Biochemist: What surface of the target does the binder cover?

Structural biologist: The target is the divalent-cation tolerance protein CutA from Actinomycetes. The binder, a nanobody, covers a patch of strands, loops and a helix end, where acidic and aromatic side chains mingle. All structures and outcomes here are computed predictions, untested by experiment.

Biochemist: The target sequence is: MSDQLCTVTITAESAEWLAGFIRGLVSNRLAACGNVIPAVRSIYAWDGEVQDDPEALALIHTRAEHVAAIVARADAEHPYDTPQVLAMPITESHPGYRQWVIDQTEPLSDAATR

The starting nanobody is: QVQLVESGGGSVQAGGSLRLSCAASGNISIISVMGWFRQAPGKEREGVAALTTRNGVTYYADSVKGRFTVSLDNAKNTVYLQMNSLKPEDTALYYCAAIKKRLSPQMLDPDSYDYWGQGTQVTVSA

Numbering is sequential along each chain, with no antibody scheme. Every design mutates the parent, the best nanobody so far. What happens with asparagine in place of Ser32, glycine in place of Arg102 and glutamate in place of Leu103?

Structural biologist: They are predicted to impair binding severely, and no reliable pose emerges. In the parent's CDR3, Arg102 reaches the target's Trp46, Gln51 and Asp53, while Leu103 lies against its Tyr44, Trp46 and Thr82. Losing one side chain and charging the other probably disrupts that aromatic contact. Ser32, in CDR1, is peripheral.

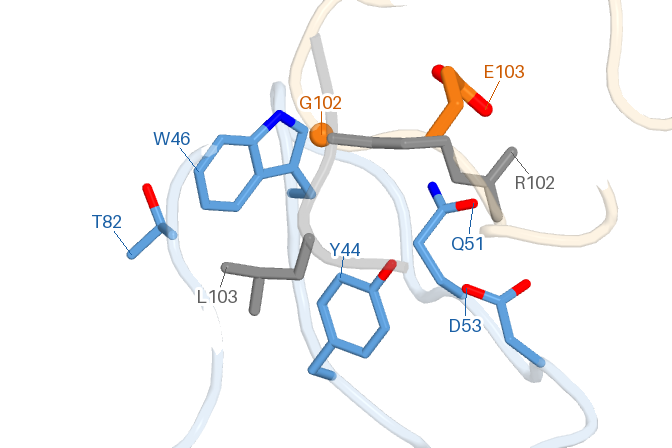
Glycine in place of Arg102 and glutamate in place of Leu103, overlaid on the parent's pose near Tyr44, Trp46 and Asp53, with old side chains gray, new ones orange and target residues blue. Throughout, dashed lines are the polar contacts of just the one model drawn; only those that persist from model to model count as bonds in the text.

Biochemist: And leucine in place of Thr52, with lysine in place of Leu108?

Structural biologist: Predicted binding is greatly impaired. In CDR2, Leu52 extends threonine's contact with the target's Pro79 to Tyr80, and Lys108 engages the target's Glu13. But the binder's Tyr59 leaves Pro79, and its Arg54 trades backbone partners. Leucine may crowd CDR2, though neither mutation is isolated.

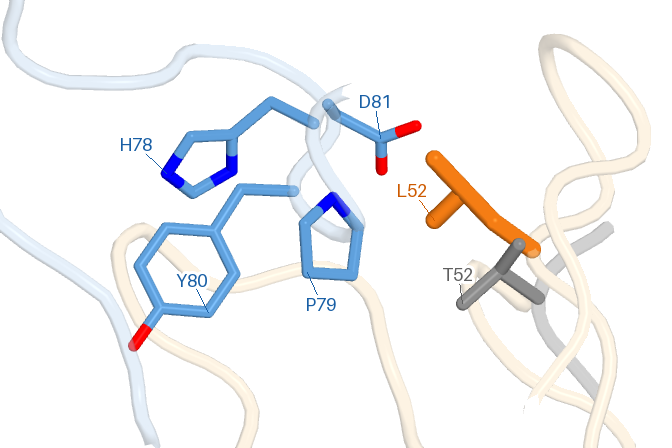
Leucine in place of Thr52, beside the target's Pro79 and Tyr80.

Biochemist: What about glycine in place of Arg54, glutamine in place of Arg102 and leucine in place of Met107?

Structural biologist: This design is predicted to impair binding sharply, with no dependable pose. Arg54 had salt bridges to the target's Asp75 and Asp81, Arg102 paired with its Asp53, and Met107 touched its Glu13 and Tyr80. Removing positive charges facing an acidic surface is a plausible cause.

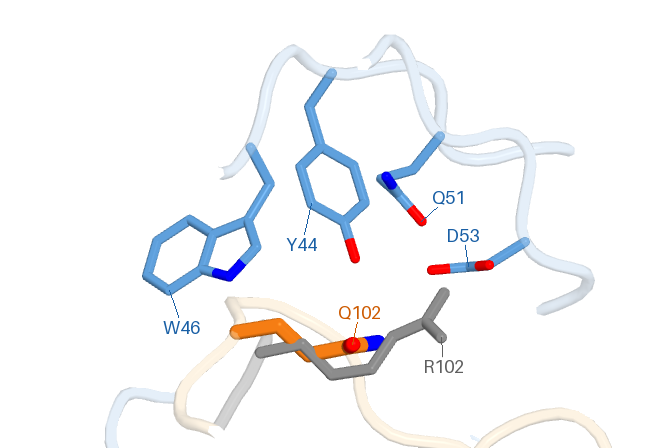
Glutamine in place of Arg102, near the target's Trp46, Gln51 and Asp53.

Biochemist: Lysine in place of Ser104, alone?

Structural biologist: That is predicted to improve binding, and it becomes the parent. Serine hydrogen-bonded to the target's Tyr44 and Asp53. Lysine instead lies along the target's Ser42, Tyr44 and Tyr80, hydrogen-bonds to Thr11 and Gln84, and forms a salt bridge with Glu55. Its reach and charge apparently outweigh the losses, including the salt bridge from the binder's Arg102.

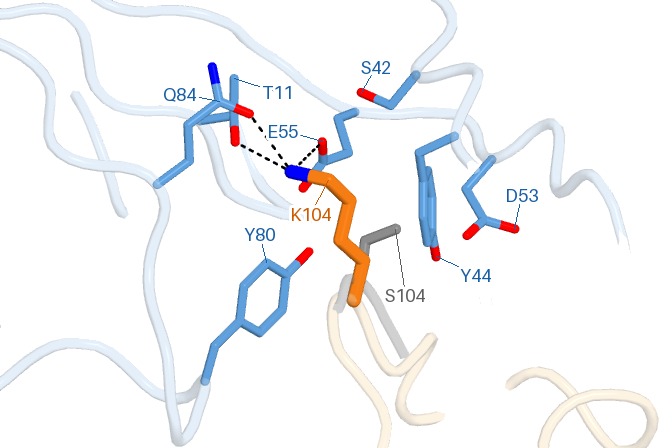
Lysine in place of Ser104, among the target's Thr11, Tyr44, Glu55, Tyr80 and Gln84.

Biochemist: Now asparagine in place of Thr52, valine in place of Asn55 and arginine in place of Lys104?

Structural biologist: Together they are predicted to impair binding heavily. Asn52 gains a hydrogen bond to the backbone of the target's Pro79, but valine cannot reproduce Asn55's bonds to the backbone of the target's Ala76 and His78. Arg104 keeps the salt bridge while losing the target's Thr11.

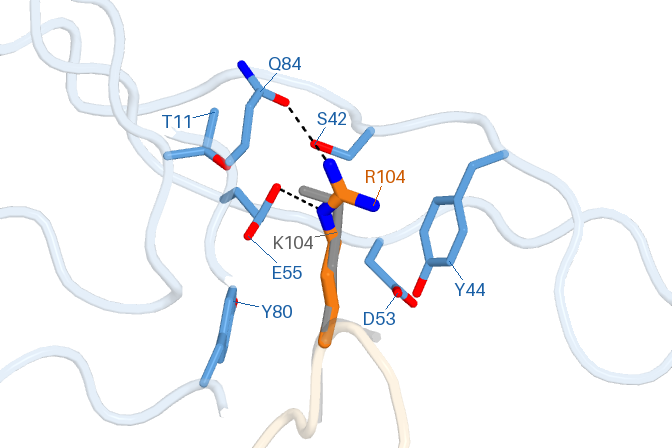
Arginine in place of Lys104, near the target's Thr11, Glu55 and Gln84.

Biochemist: Suppose arginine in place of Lys104 comes with tyrosine in place of Ser32?

Structural biologist: Predicted binding is impaired, though less drastically. Tyr32 rests against the target's Asp81, which serine only grazed. Arg104 again misses the target's Thr11, and neighboring CDR3 contacts fall away. Lysine's smaller tip may fit better, although arginine never appears alone.

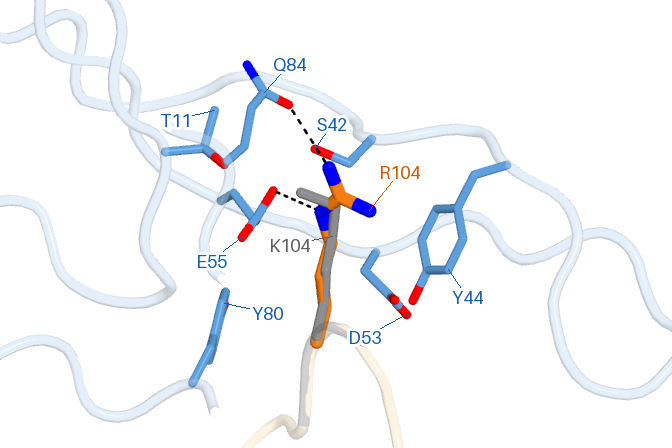
Arginine in place of Lys104, with the target's Thr11, Tyr44, Glu55 and Tyr80.

Biochemist: How about isoleucine in place of Thr52, proline in place of Val57 and phenylalanine in place of Leu103?

Structural biologist: The set is predicted to impair binding greatly, leaving the pose uncertain. Thr52 and Val57 both sat against the target's Pro79. Proline could distort CDR2, and phenylalanine could crowd the target's Tyr44 and Trp46, but I cannot separate those effects.

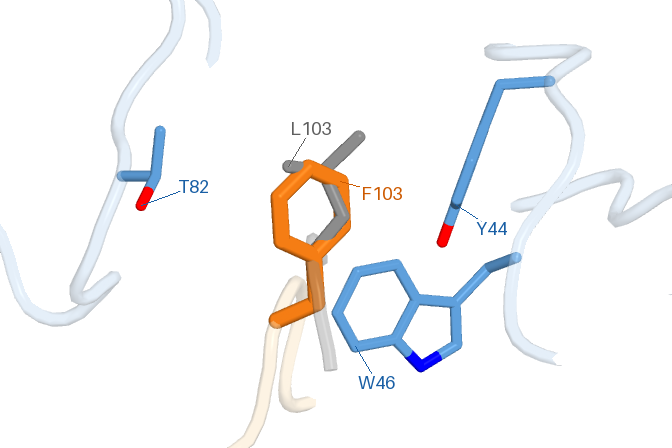
Phenylalanine in place of Leu103, by the target's Tyr44, Trp46 and Thr82.

Biochemist: What does tyrosine in place of Arg54 do by itself?

Structural biologist: It is predicted to impair binding severely. Arginine hydrogen-bonds to the backbone of the target's Asp75, His78 and Tyr80, and pairs with Asp81. Tyrosine bonds to Asp75 and touches Asp81, but loses the backbone network and salt bridge. A charged donor able to span several carbonyls seems to suit this helix end.

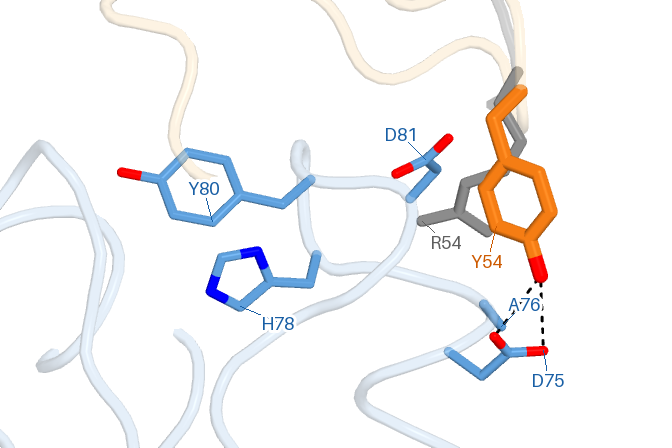
Tyrosine in place of Arg54, near the target's Asp75, His78, Tyr80 and Asp81.

Biochemist: Take threonine in place of Asn55, leucine in place of Arg102 and serine in place of Lys104.

Structural biologist: They are predicted to impair binding badly, and no credible pose remains. Serine undoes the earlier gain, leucine cannot hydrogen-bond to the target's Gln51, and threonine may be too short for asparagine's backbone partners. Both loops probably suffer.

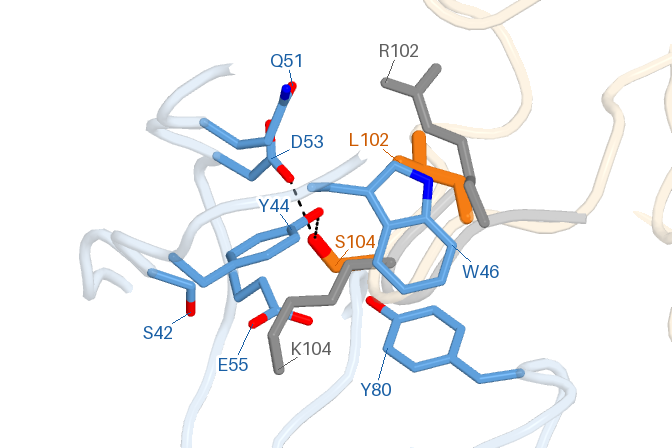
Serine in place of Lys104 and leucine in place of Arg102, near the target's Trp46, Gln51 and Glu55.

Biochemist: And tyrosine in place of Arg54, leucine in place of Val57 and arginine in place of Pro105?

Structural biologist: Predicted binding is strongly impaired, without a trustworthy pose. Val57 and Pro105 rested on the target's Pro79 and Tyr80, respectively. Since Tyr54 is so costly alone, this says little about their replacements.

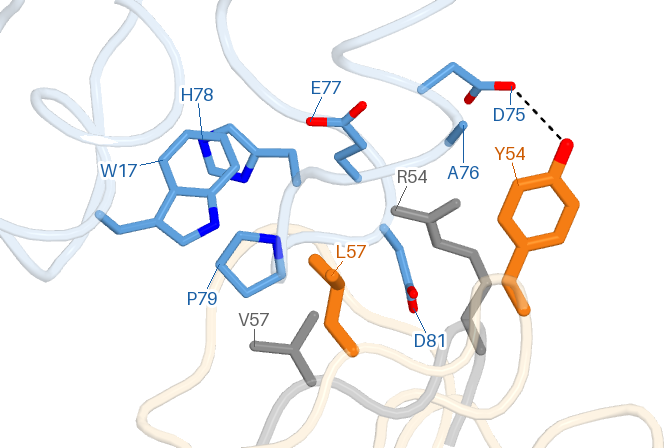
Tyrosine in place of Arg54 and leucine in place of Val57, by the target's Asp75, Pro79 and Asp81.

Biochemist: Just tyrosine in place of Leu103?

Structural biologist: That alone is predicted to impair binding greatly. Tyrosine still meets the target's Tyr44, Trp46 and Thr82, but the binder's Arg102, Gln106 and Met107 each lose a contact. The bulkier ring may displace CDR3, though the contacts don't fully explain so large a drop.

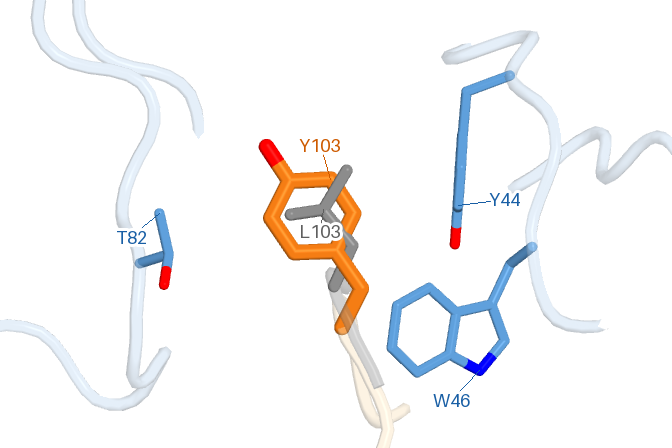
Tyrosine in place of Leu103, against the target's Tyr44, Trp46 and Thr82.

Biochemist: What of tyrosine in place of Arg54 with arginine in place of Tyr59?

Structural biologist: The pair is predicted to impair binding severely, with no convincing pose. Tyr59 began beside the target's Pro79, and an arginine there evidently cannot compensate for the network lost at binder position 54.

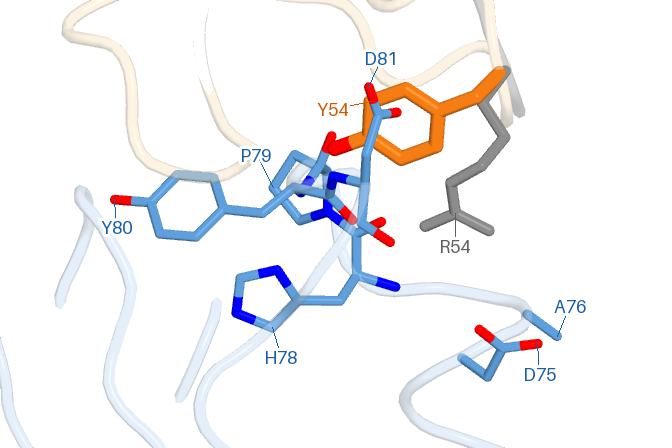
Tyrosine in place of Arg54, overlaid on the parent's pose near the target's Asp75, His78 and Asp81.

Biochemist: Consider lysine in place of Arg54, glycine in place of Arg102 and threonine in place of Gln106.

Structural biologist: Predicted binding is impaired by a wide margin. Lys54 keeps the charge and bonds to the target's backbone, but misses His78 and moves its salt bridge from Asp81 to Asp75. Gly102 loses the target's Gln51 and barely reaches Trp46, while Thr106 loses its Asp53. The thinner CDR3 contact may matter as much as the lysine.

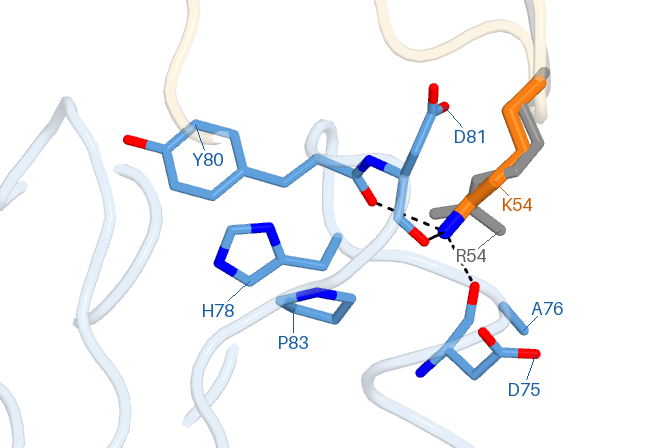
Lysine in place of Arg54, near the target's Asp75, His78, Tyr80 and Asp81.

Biochemist: Phenylalanine in place of Asn55, and tyrosine in place of Leu108?

Structural biologist: They are predicted to impair binding. Tyr108 gains contact with the target's Glu13 and Ser14, but Phe55 merely leans on its Ala76, where asparagine bonded to the backbone. The binder's Arg54 also loses its usual backbone partners, suggesting that Asn55 helps position it.

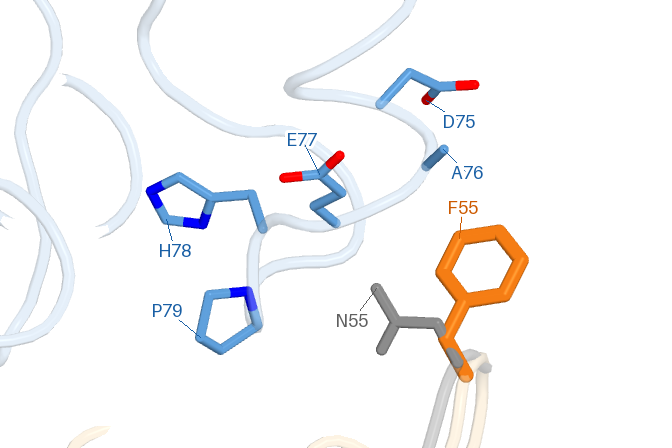
Phenylalanine in place of Asn55, beside the target's Ala76 and His78.

Biochemist: What about tyrosine in place of Val33 and serine in place of Met107?

Structural biologist: This pair is predicted to improve binding and is carried forward. Ser107 gives up methionine's contact with the target's Tyr80, keeps the backbone hydrogen bond to its Glu13, and adds another through the hydroxyl. In CDR1, Tyr33 brushes the target's Pro79 and Tyr80, where valine made no lasting contact. Either mutation could be responsible.

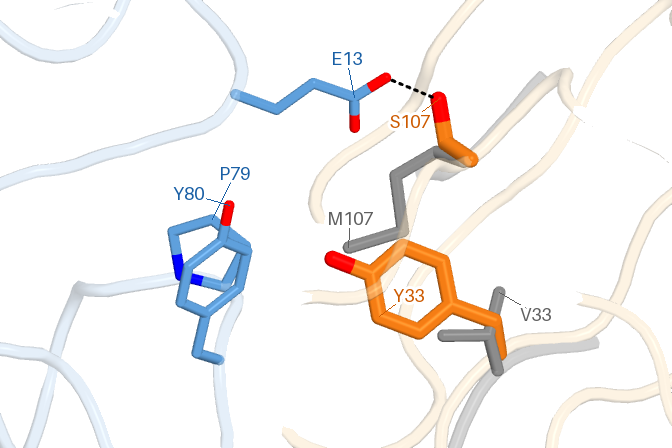
Serine in place of Met107 and tyrosine in place of Val33, with the target's Glu13, Pro79 and Tyr80.

Biochemist: On this parent, how does tyrosine in place of Arg54 fare?

Structural biologist: It is again predicted to impair binding greatly. Only a bond to the backbone of the target's His78 remains, and the salt bridge is gone. The dependence on arginine appears to persist.

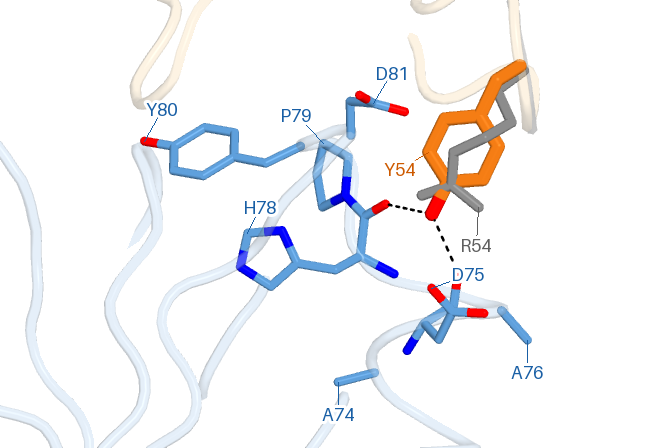
Tyrosine in place of Arg54, among the target's Asp75, His78, Tyr80 and Asp81.

Biochemist: And phenylalanine in place of Leu108, asparagine in place of Asp109 and glutamine in place of Ser112?

Structural biologist: These CDR3 mutations are predicted to improve binding, giving a new parent. The contacts hardly explain it: Phe108 skims the target's Glu13 as leucine did, Asn109 has no steady partner, and Gln112 just reaches the target's Asp53. Shedding a negative charge near an acidic surface might help.

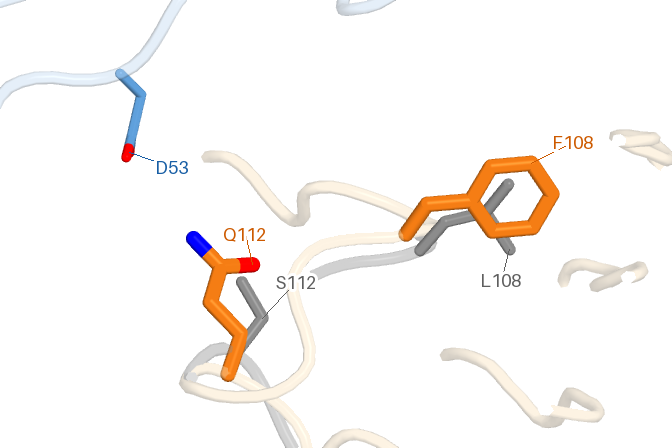
Phenylalanine in place of Leu108 and glutamine in place of Ser112, with the target's Asp53.

Biochemist: How about glutamate in place of Tyr59, tyrosine in place of Pro105 and isoleucine in place of Gln106?

Structural biologist: Predicted binding is sharply impaired. Tyr105 keeps proline's contact with the target's Tyr80 and bonds to its Pro79 backbone, while Ile106 shifts from the target's Asp53 to Glu13 and Pro54. Glu59 loses tyrosine's light contacts. Added negative charge or the loss of proline's rigidity could be to blame.

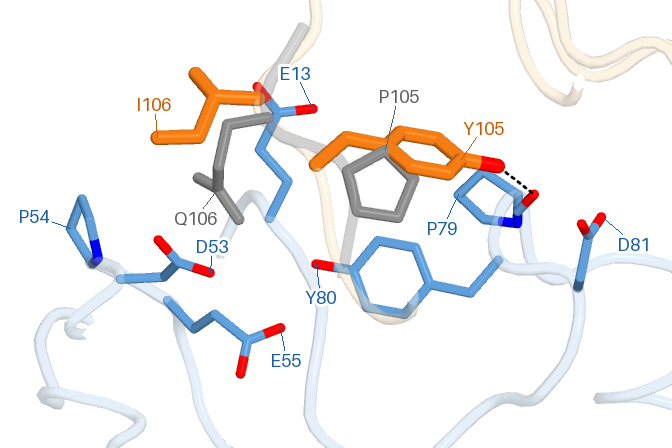
Isoleucine in place of Gln106 and tyrosine in place of Pro105, near the target's Glu13, Asp53, Pro79 and Tyr80.

Biochemist: Which design is best overall?

Structural biologist: The one carrying Tyr33, Lys104, Ser107, Phe108, Asn109 and Gln112. It is predicted to bind far better than the start, with a confidently modelled interface.

Its sequence is: QVQLVESGGGSVQAGGSLRLSCAASGNISIISYMGWFRQAPGKEREGVAALTTRNGVTYYADSVKGRFTVSLDNAKNTVYLQMNSLKPEDTALYYCAAIKKRLKPQSFNPDQYDYWGQGTQVTVSA

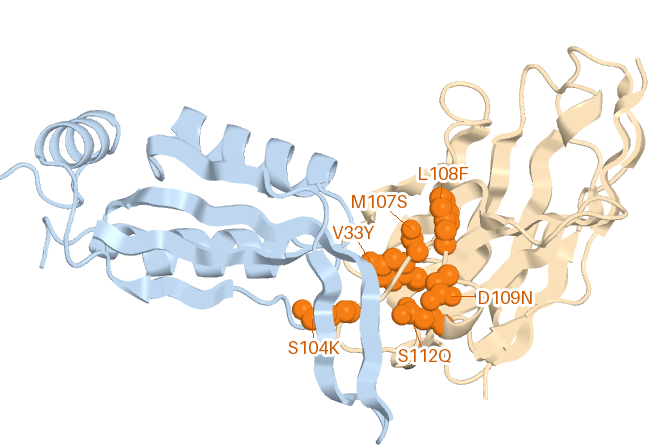
The final complex, with the target pale blue, the binder pale orange and side chains that differ from the start as orange spheres.

Biochemist: So what does this target want from a binder?

Structural biologist: In CDR2, the predictions favor Arg54 and Asn55 bonding to the target's backbone between Asp75 and Tyr80, with compact Thr52 and Val57 against its Pro79. In CDR3, they favor Lys104 reaching the target's Glu55, Thr11 and Gln84, with Leu103 against its Tyr44 and Trp46. The evidence is firmest for binder positions 54, 103 and 104, where single mutations isolate the effects.

More tentatively, they favor keeping Arg102 along the target's Trp46, Pro105 on its Tyr80 and Gln106 by its Asp53, with a small hydrogen-bond donor at binder position 107 for its Glu13. They argue against tyrosine at binder positions 54 and 103, and probably against hydrophobic residues at 55, arginine at 104 and added acidic residues facing this surface.